# Redesigning a minibinder, replacement by replacement

The target is a DUF2971 domain-containing protein from Pseudomonadota.

Target sequence: MLIMTLDEVKTMHDQRQAILNPPEPDSFIWRYFPLDKFLSLLTSSQLFFAKASSFEDPFEGDYGEAAKQHIRDRYGDGQYLRDFNTFEFLREHTYISCWHENQHESDAMWKLYGNAIAVKAKFSSIQKLLSWSETEIKHSGRVNYIDYATEHVSVESSYIPYFFKRLSFAHEKEVRFLIQEHRYDWNAYPPSLPGKSAQLNINKNFEEIVLSPTMEPYVSRAIERVVRQAGVSITVRQSILLNNPVW

Starting minibinder: SDNEFDALLFYKKDGKDESVTLTFKKTATLGEMIKIAVKASREIFGDDDLEHLELFKELAQIAHEEIMRQ

This is the structural model for those sequences.
């Protein structure tokens, strides 16, 4: 049995919203695609959400050592093992689309991703792809950057830990859109997938498509033609971020 | 019962202390639990009280997480 006051529910709701701290609806977010993944998006009209267990950083979705020790001290090793097994299981059933919050394209991101194709969108335009479903929870917000050695995730939940990363990643200004399978019984979960997809309308959901400033002109023109032939009507341009100023 | 999960919520309405019990099947999806919570919010606070509606949805989510921990 759960017993709560409405004030306690409000406190928890406000704490979770403060952690998520989503961008303003009209704030710009960017995603940088390699050519193959961009072509997949273009031809399928689907936005891909990658499985959390496939992420290279093992701290993705972790509560931190301080929180784990608190669970052992207060609730014993049995509860710690159940929480650990739940956490490991949910990494296989959590799917995330990762974006970067920025008013403009970023030189650092172009250097990181190379000859990428960037997509600019409003936060609200991507958030609305996350329709509520019977068997999935869906959340979106900013990543919080912490030192896992000295800080811990303050709210225990199935999804909040995925909105934290190590401080060394703070330059990313990451915004996440999360889909997590939720079933009453672990045996009722569907098979883990490499990812999930949300139906996308590029002309409605994206503001513009920007090609890497270092992309060869004949490649950029070819990509622009393919994009227009697919019925894309929004702005498609090559970045001038690394061009010299005009005198 | 073994197949049910109760959430007892205390609240104030028109200066009076009241309570409601939301009963969920442990096999319910989150969506089914949210529908029950939304119905309760509408019955207690009316269709236009969006602030209470969001809190009742949050209650359903908390209850669902509690079921998952069992």
């Amino acid at each position: 049995m759960l017993i709560m006051t409405l004030d306690e529910v409000k406190t928890m709701h406000d704490q979770r919203q403060a952690i998520l701290n989503p961008p303003e609806p009209d704030s710009f977010i960017w995603r940088y695609f390699p050519l193959d993944k961009f072509l997949s998006l273009l031809t399928s009209s689907q936005l891909f959400f990658a499985k959390a267990s496939s992420f290279e950083d093992p701290f993705e979705g972790d509560y931190g050592e301080a929180a784990k020790q608190h669970i052992r001290d207060r609730y014993g090793d049995g509860q710690y093992l159940r929480d650990f097994n739940t956490f490991e299981f949910l990494r296989e059933h959590t799917y995330i689309s990762c974006w970067h919050e920025n008013q403009h394209e970023s030189d650092a991101m172009w250097k990181l991703y190379g000859n990428a194709i960037a997509v600019k969108a409003k936060f609200s335009s991507i958030q609305k792809l996350l329709s509520w479903s019977e068997t999935e929870i869906k959340h979106s917000g900013r990543v919080n950057y912490i030192d896992y050695a000295t800080e811990h995730v303050s709210v225990e939940s199935s999804y909040i830990p995925y909105f934290f990363k190590r401080l060394s990643f703070a330059h990313e200004k990451e915004v996440r859109f999360l889909i997590q399978e939720h079933r009453y019984d672990w045996n009722a979960y569907p098979p883990s997938l490499p990812g999930k997809s949300a139906q996308l309308n590029i002309n409605k959901n994206f503001e513009e498509i920007v090609l890497s400033p270092t992309m060869e002109p004949y490649v950029s023109r070819a990509i622009e033609r393919v994009v227009r032939q697919a019925g894309v009507s929004i702005t498609v341009r090559q970045s001038i971020l690394l061009n010299n100023p005009v005198w | 019962s073994d197949n049910e999960f109760d959430a007892l919520l205390f609240y104030k309405k028109d200066g009076k202390d009241e309570s409601v019990t939301l009963t969920f099947k442990k096999t319910a999806t989150l969506g089914e639990m949210i529908k029950i919570a939304v119905k309760a919010s509408r019955e207690i606070f009316g269709d236009d009280d969006l602030e209470h509606l969001e809190l009742f949805k949050e209650l359903a989510q908390i209850a669902h997480e509690e079921i998952m921990r069992q």

Every structure and outcome here is computed rather than measured.

## Glu58 to Phe

Is replacing binder Glu58 with Phe a downgrade from the starting design? No, it is a predicted upgrade, and it carries forward.

In the binder's second helix, Glu58 touches target Val9, hydrogen-bonds to His13 and forms a salt bridge with Arg16. Phe instead lies against target Met12, His13 and Arg16. Covering this patch with a ring seems to be worth more than the polar bonds.

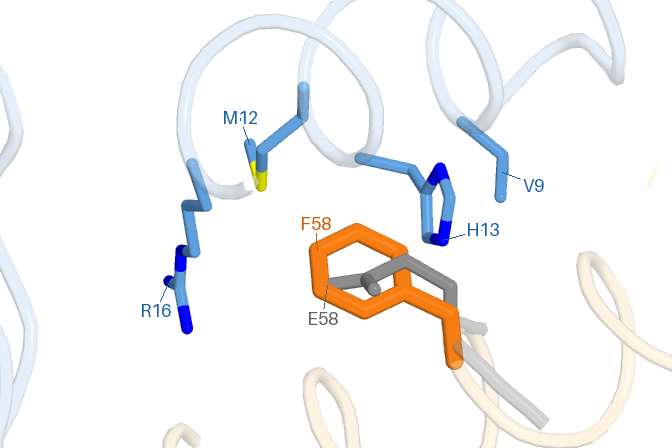
Glu58 to Phe, with the old side chain gray, the new one orange, and target Val9, Met12, His13 and Arg16 blue. Only one of the repeated predictions is pictured each time, with dashes for its possible hydrogen bonds; only those that persist from model to model count as bonds in the text.

## His64 to Gln

What does replacing binder His64 with Gln do to affinity? Predicted affinity is about unchanged, so His stays.

From the second helix, His64 hydrogen-bonds to target His182 and rests against it and Arg183. Gln only grazes His182, which suggests those contacts add little.

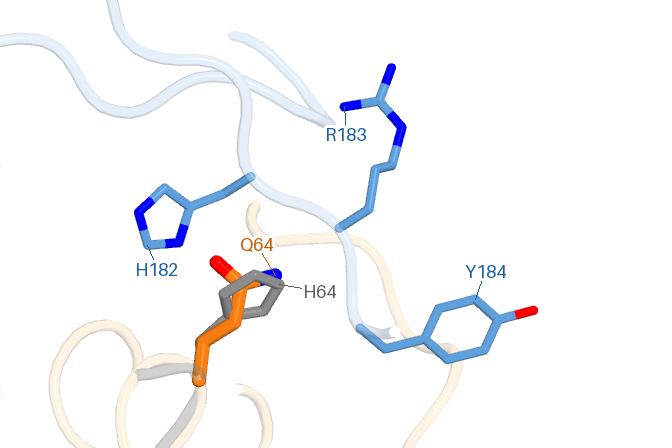
His64 to Gln beside target His182, Arg183 and Tyr184.

## Lys35 to Arg

With binder Lys35 replaced by Arg, would the complex be more or less stable? More stable, by prediction, making this mutant the best design so far.

Both side chains reach from the first helix to form a salt bridge with target Glu134. Arginine's broader charged group may pair better with the carboxylate, but the contacts alone do not explain the gain.

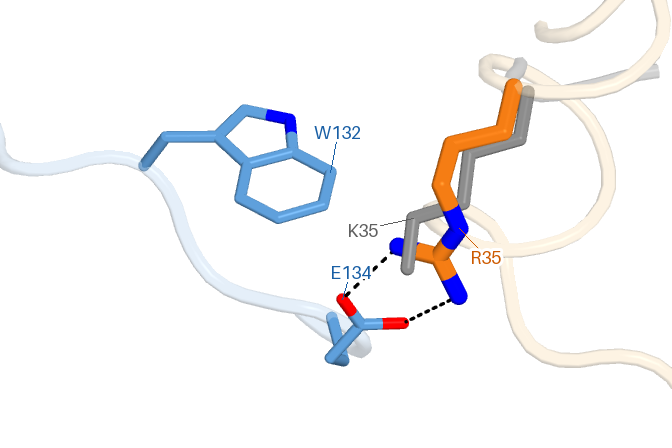
Lys35 to Arg near target Trp132 and Glu134.

## Lys26 to Arg and Thr27 to Val

Does changing binder Lys26 to Arg and Thr27 to Val strengthen or weaken the complex? Neither, in the model, and the pair is set aside.

Both loop positions keep their relationship with target Tyr184: residue 26 skims it and residue 27 leans on it. Preserving charge at one and shape at the other probably leaves little to distinguish the designs.

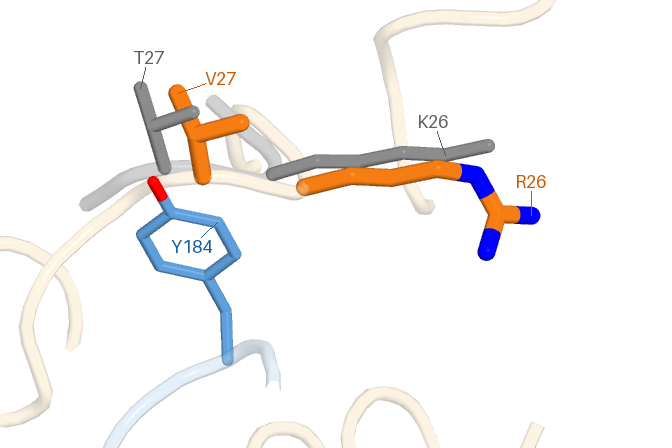
Lys26 to Arg and Thr27 to Val beside target Tyr184.

## Glu54 to Gln

Is changing binder Glu54 to Gln a step down from the best design so far? No, it is predicted to be a sideways move, and Glu remains.

In this pose, Glu54 on the second helix has no lasting target contact. Neutral Gln settles against target His13, apparently to little benefit.

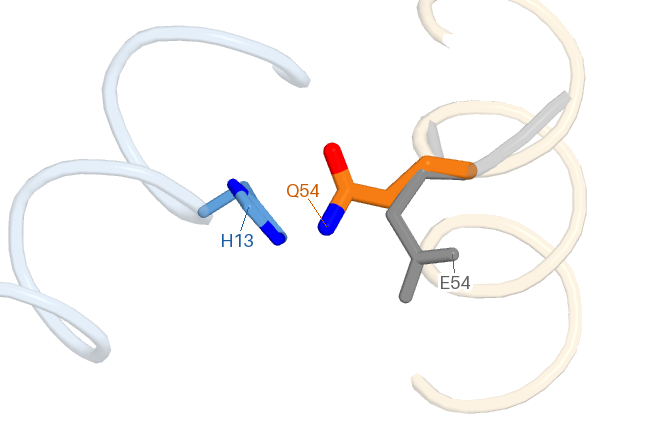
Glu54 to Gln beside target His13.

## Arg35 to Asp and Glu65 to Lys

What happens to affinity when binder Arg35 becomes Asp and Glu65 becomes Lys? Predicted affinity falls sharply, and neither replacement is kept.

Asp35 loses the salt bridge to target Glu134. On the second helix, Lys65 puts a positive charge near target Arg16, where Glu had formed another bridge. Both charge reversals plausibly hurt, though their shares cannot be separated.

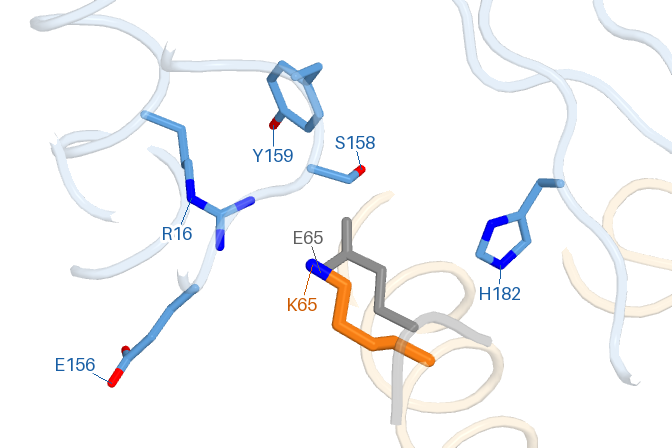
Glu65 to Lys among target Arg16, Glu156, Ser158, Tyr159 and His182.

## Gly31 to Ala and Phe58 to Glu

Would changing binder Gly31 to Ala and Phe58 to Glu make the complex more or less stable? Far less stable, the prediction says, so both are dropped.

Gly31, in the first helix, makes a backbone hydrogen bond with target Glu134, whereas Ala merely touches that residue. Glu58 recovers its polar bonds but gives up the ring's contact with target Met12. The earlier preference for Phe suggests this reversal accounts for some of the loss.

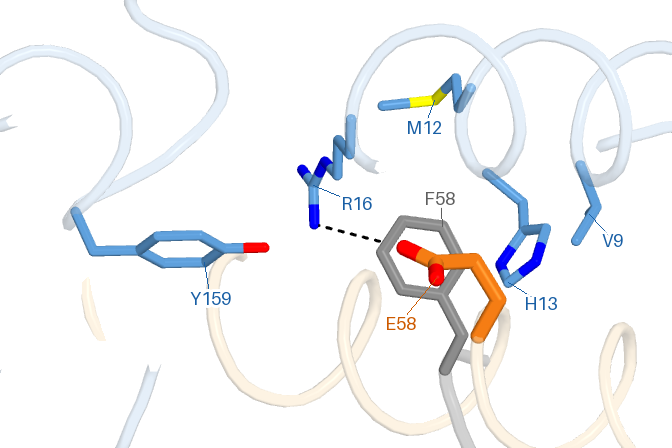
Phe58 to Glu among target Val9, Met12, His13, Arg16 and Tyr159.

## Gly31 to Ala

Does binder Gly31 to Ala alone strengthen or weaken the complex? It weakens the modelled complex, so Gly stays.

The backbone bond to target Glu134 disappears again, and Ala only brushes target Thr135 and His182. Binder Thr29 also loses its hydrogen bond to that glutamate. Even a methyl group may obstruct the close approach of the two backbones.

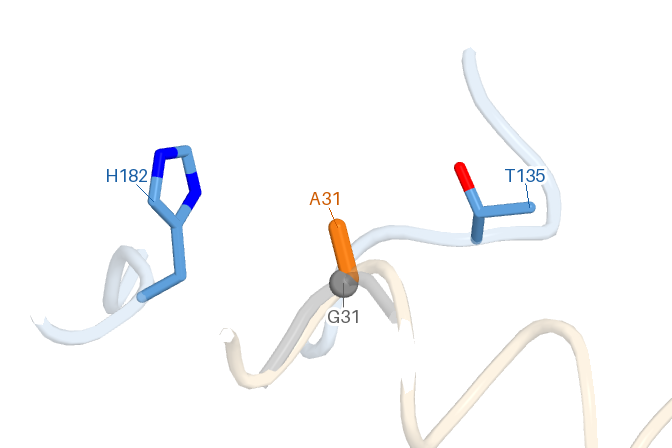
Gly31 to Ala near target Thr135 and His182, with the old binder overlaid on the new pose.

## Glu65 to Asp

Should binder Glu65 to Asp count as a downgrade? Yes, a predicted one, and Glu is retained.

Asp keeps the negative charge but trades the salt bridge with target Arg16 for a hydrogen bond to target His182. Being one carbon shorter, it probably cannot reach the arginine well.

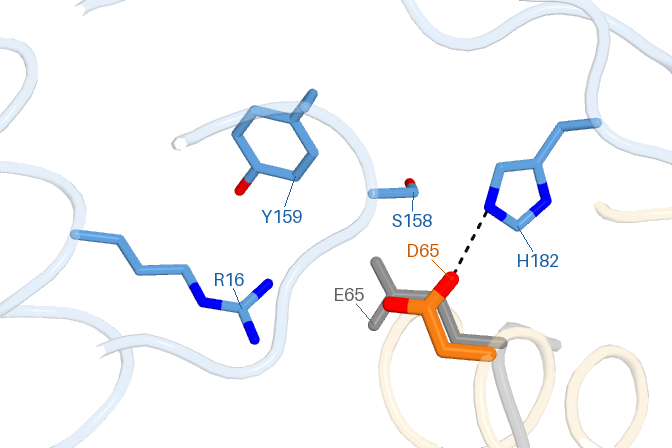
Glu65 to Asp among target Arg16, Ser158, Tyr159 and His182.

## Phe5 to Leu and Phe58 to Met

How does affinity respond to changing binder Phe5 to Leu and Phe58 to Met? Computed affinity drops, so both phenylalanines stay.

On the binder's first strand, Phe5 covers target Met1 and Leu2, while Leu reaches only Met1. Binder Met58 keeps target His13 and Arg16 but exchanges Met12 for Val9. Losing either flat aromatic surface could be responsible.

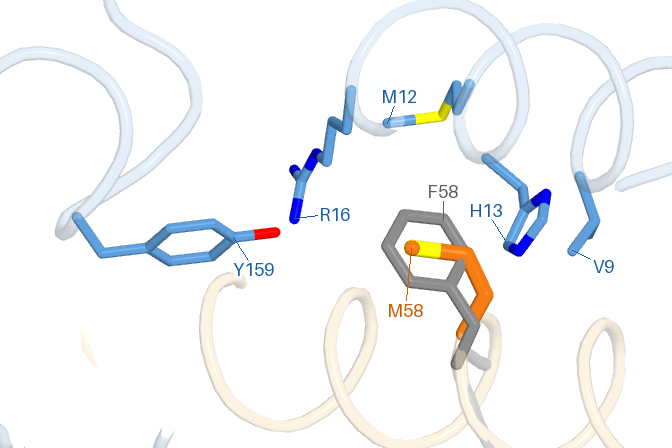
Phe58 to Met among target Val9, Met12, His13, Arg16 and Tyr159.

## Ile34 to Met and Leu53 to Ala

If binder Ile34 becomes Met and Leu53 becomes Ala, is the complex more or less stable? It is predicted to be more stable, and this mutant becomes the best design so far.

In the first helix, Ile34 hardly reaches target Trp132, whereas the longer, flexible Met nestles against target Thr135, Ile137 and His182. In the second, Leu53 has no steady partner, but the smaller Ala meets target Trp132.

The binder also shifts. Its Thr27 leaves target Tyr184 and makes a backbone hydrogen bond to Trp186, while its Thr29 switches a hydrogen bond from target Glu134 to the backbone of Arg183. Added reach and reduced bulk may together allow a closer fit, but neither replacement can take sole credit.

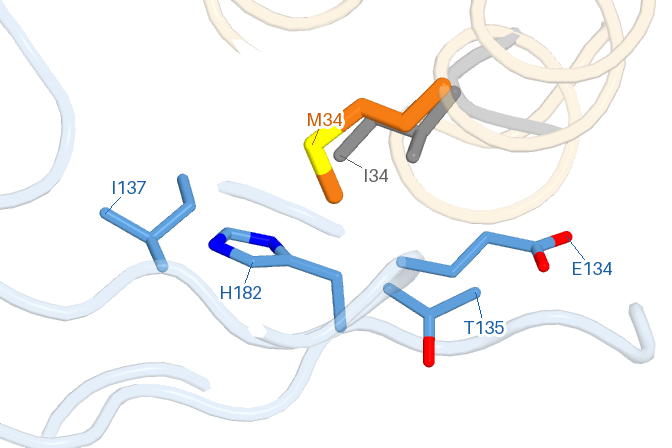
Ile34 to Met near target Glu134, Thr135, Ile137 and His182, with the old binder overlaid on the new pose.

## Gln61 to Arg

Does replacing binder Gln61 with Arg strengthen or weaken the complex? It greatly weakens the predicted complex and is discarded.

Gln61, on the second helix, sits against target Ile137, while Arg makes only glancing contact with target His139 and Tyr159. The binder moves, and its loop loses the bonds to target Arg183 and Trp186. A long, charged side chain seems hard to accommodate here.

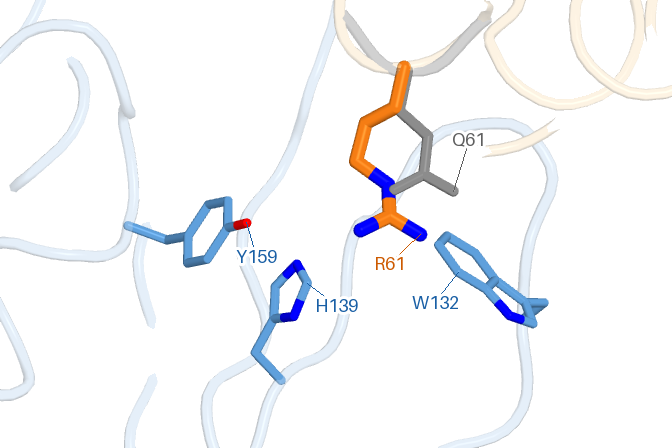
Gln61 to Arg with target Trp132, His139 and Tyr159, the old binder superimposed on the new pose.

## Glu54 to Lys and Phe58 to Leu

Is changing binder Glu54 to Lys and Phe58 to Leu a step backward? Yes, according to the prediction, so neither carries forward.

In the best design so far, Glu54 now touches and hydrogen-bonds to target Trp132; Lys finds no steady partner. Leu58 keeps the ring's partners and adds target Val9, though it offers less surface. The pose shifts too, breaking the loop's bonds to target Arg183 and Trp186. Either replacement could be the cause.

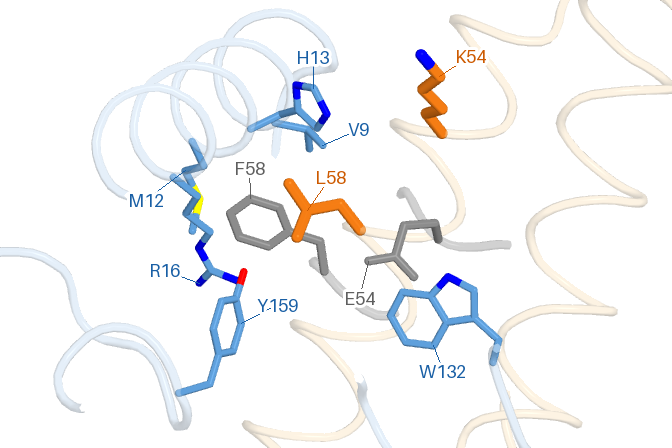
Glu54 to Lys and Phe58 to Leu with target Val9, Met12, His13, Arg16, Trp132 and Tyr159.

## Ala53 to Asp

What does binder Ala53 to Asp do to affinity? It lowers expected affinity, so Ala stays.

Asp loses alanine's contact with target Trp132, and the binder's loop slips from target Arg183 and Trp186 back to its earlier partners. A carboxylate is probably a poor match for the tryptophan's nonpolar surface.

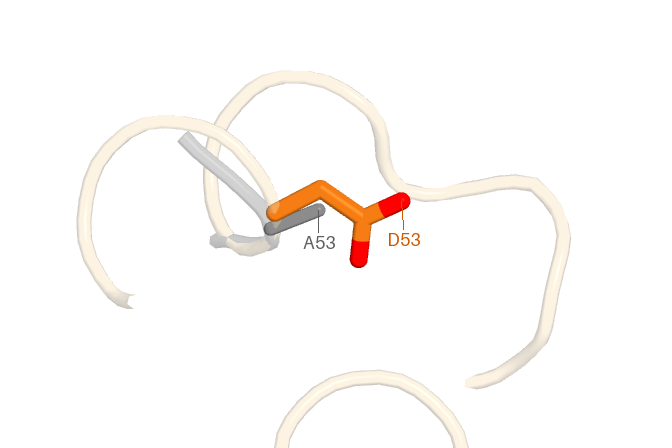
Ala53 to Asp, with the old binder overlaid on the new pose.

## Leu30 to Phe

Would replacing binder Leu30 with Phe leave the complex more or less stable? Less stable, as modelled, and Leu is kept.

At the start of the first helix, Leu30 rests on target His182. Phe instead meets target Glu136 and Ile137 and makes a backbone bond with Glu134. The bulkier ring appears to favor another pose, whose gains do not repay the loop's lost bonds to target Arg183 and Trp186.

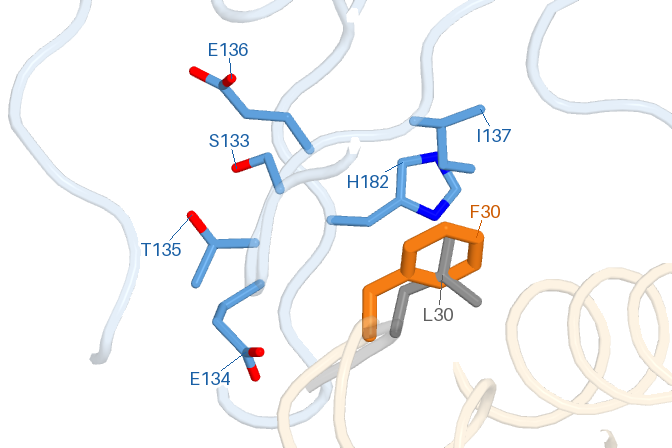
Leu30 to Phe near target Ser133 through Ile137 and His182, the old binder superimposed on the new pose.

## Arg42 to Pro

Does changing binder Arg42 to Pro strengthen or weaken the complex? It is predicted to weaken it severely, so Arg remains.

Arg42, in the first helix, forms a salt bridge with target Glu134. Pro has no lasting target contact and, lacking a backbone NH, may distort the helix. The pose changes, and even distant binder Phe5 leaves target Met1 and Leu2.

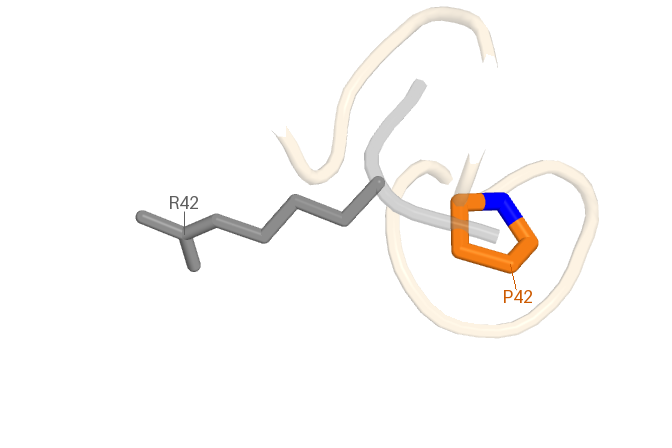
Arg42 to Pro, with the old binder overlaid on the new pose.

## The final design

The best design overall combines Ile34 to Met, Lys35 to Arg, Leu53 to Ala and Glu58 to Phe. It is predicted to be far better than the start, with a confidently modelled interface.

Final sequence: SDNEFDALLFYKKDGKDESVTLTFKKTATLGEMMRIAVKASREIFGDDDLEHAELFKFLAQIAHEEIMRQ

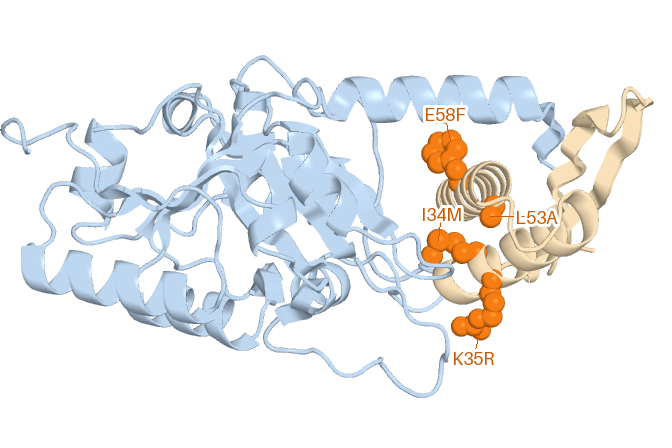
The final complex, with the target pale blue, the binder pale orange and side chains that differ from the start as orange spheres.

## What this target wants from a binder

The predictions favor a binder that pairs a strand with the target's N-terminus. Binder Asp6, Leu8 and Phe10 make backbone bonds to target Leu2, Met4 and Leu6, flanked by nonpolar packing that includes binder Phe5.

Against the target's helix, they favor an aromatic ring at binder position 58, covering Met12, His13 and Arg16, and an acid at 65 long enough to reach that arginine.

Elsewhere, they favor flexible Met34 together with small Ala53 in the binder. In the resulting pose, binder Leu30 meets target His182, Glu54 meets target Trp132, Gln61 meets target Ile137, and the loop bonds to target Arg183 and Trp186. Binder Arg42 supplies the positive partner for target Glu134, while binder Arg35 now lies against target Tyr184.

The predictions argue against reversing the salt-bridging charges, shortening the acid at 65, enlarging positions 30 or 31, and placing Asp at 53, Arg at 61 or Pro at 42.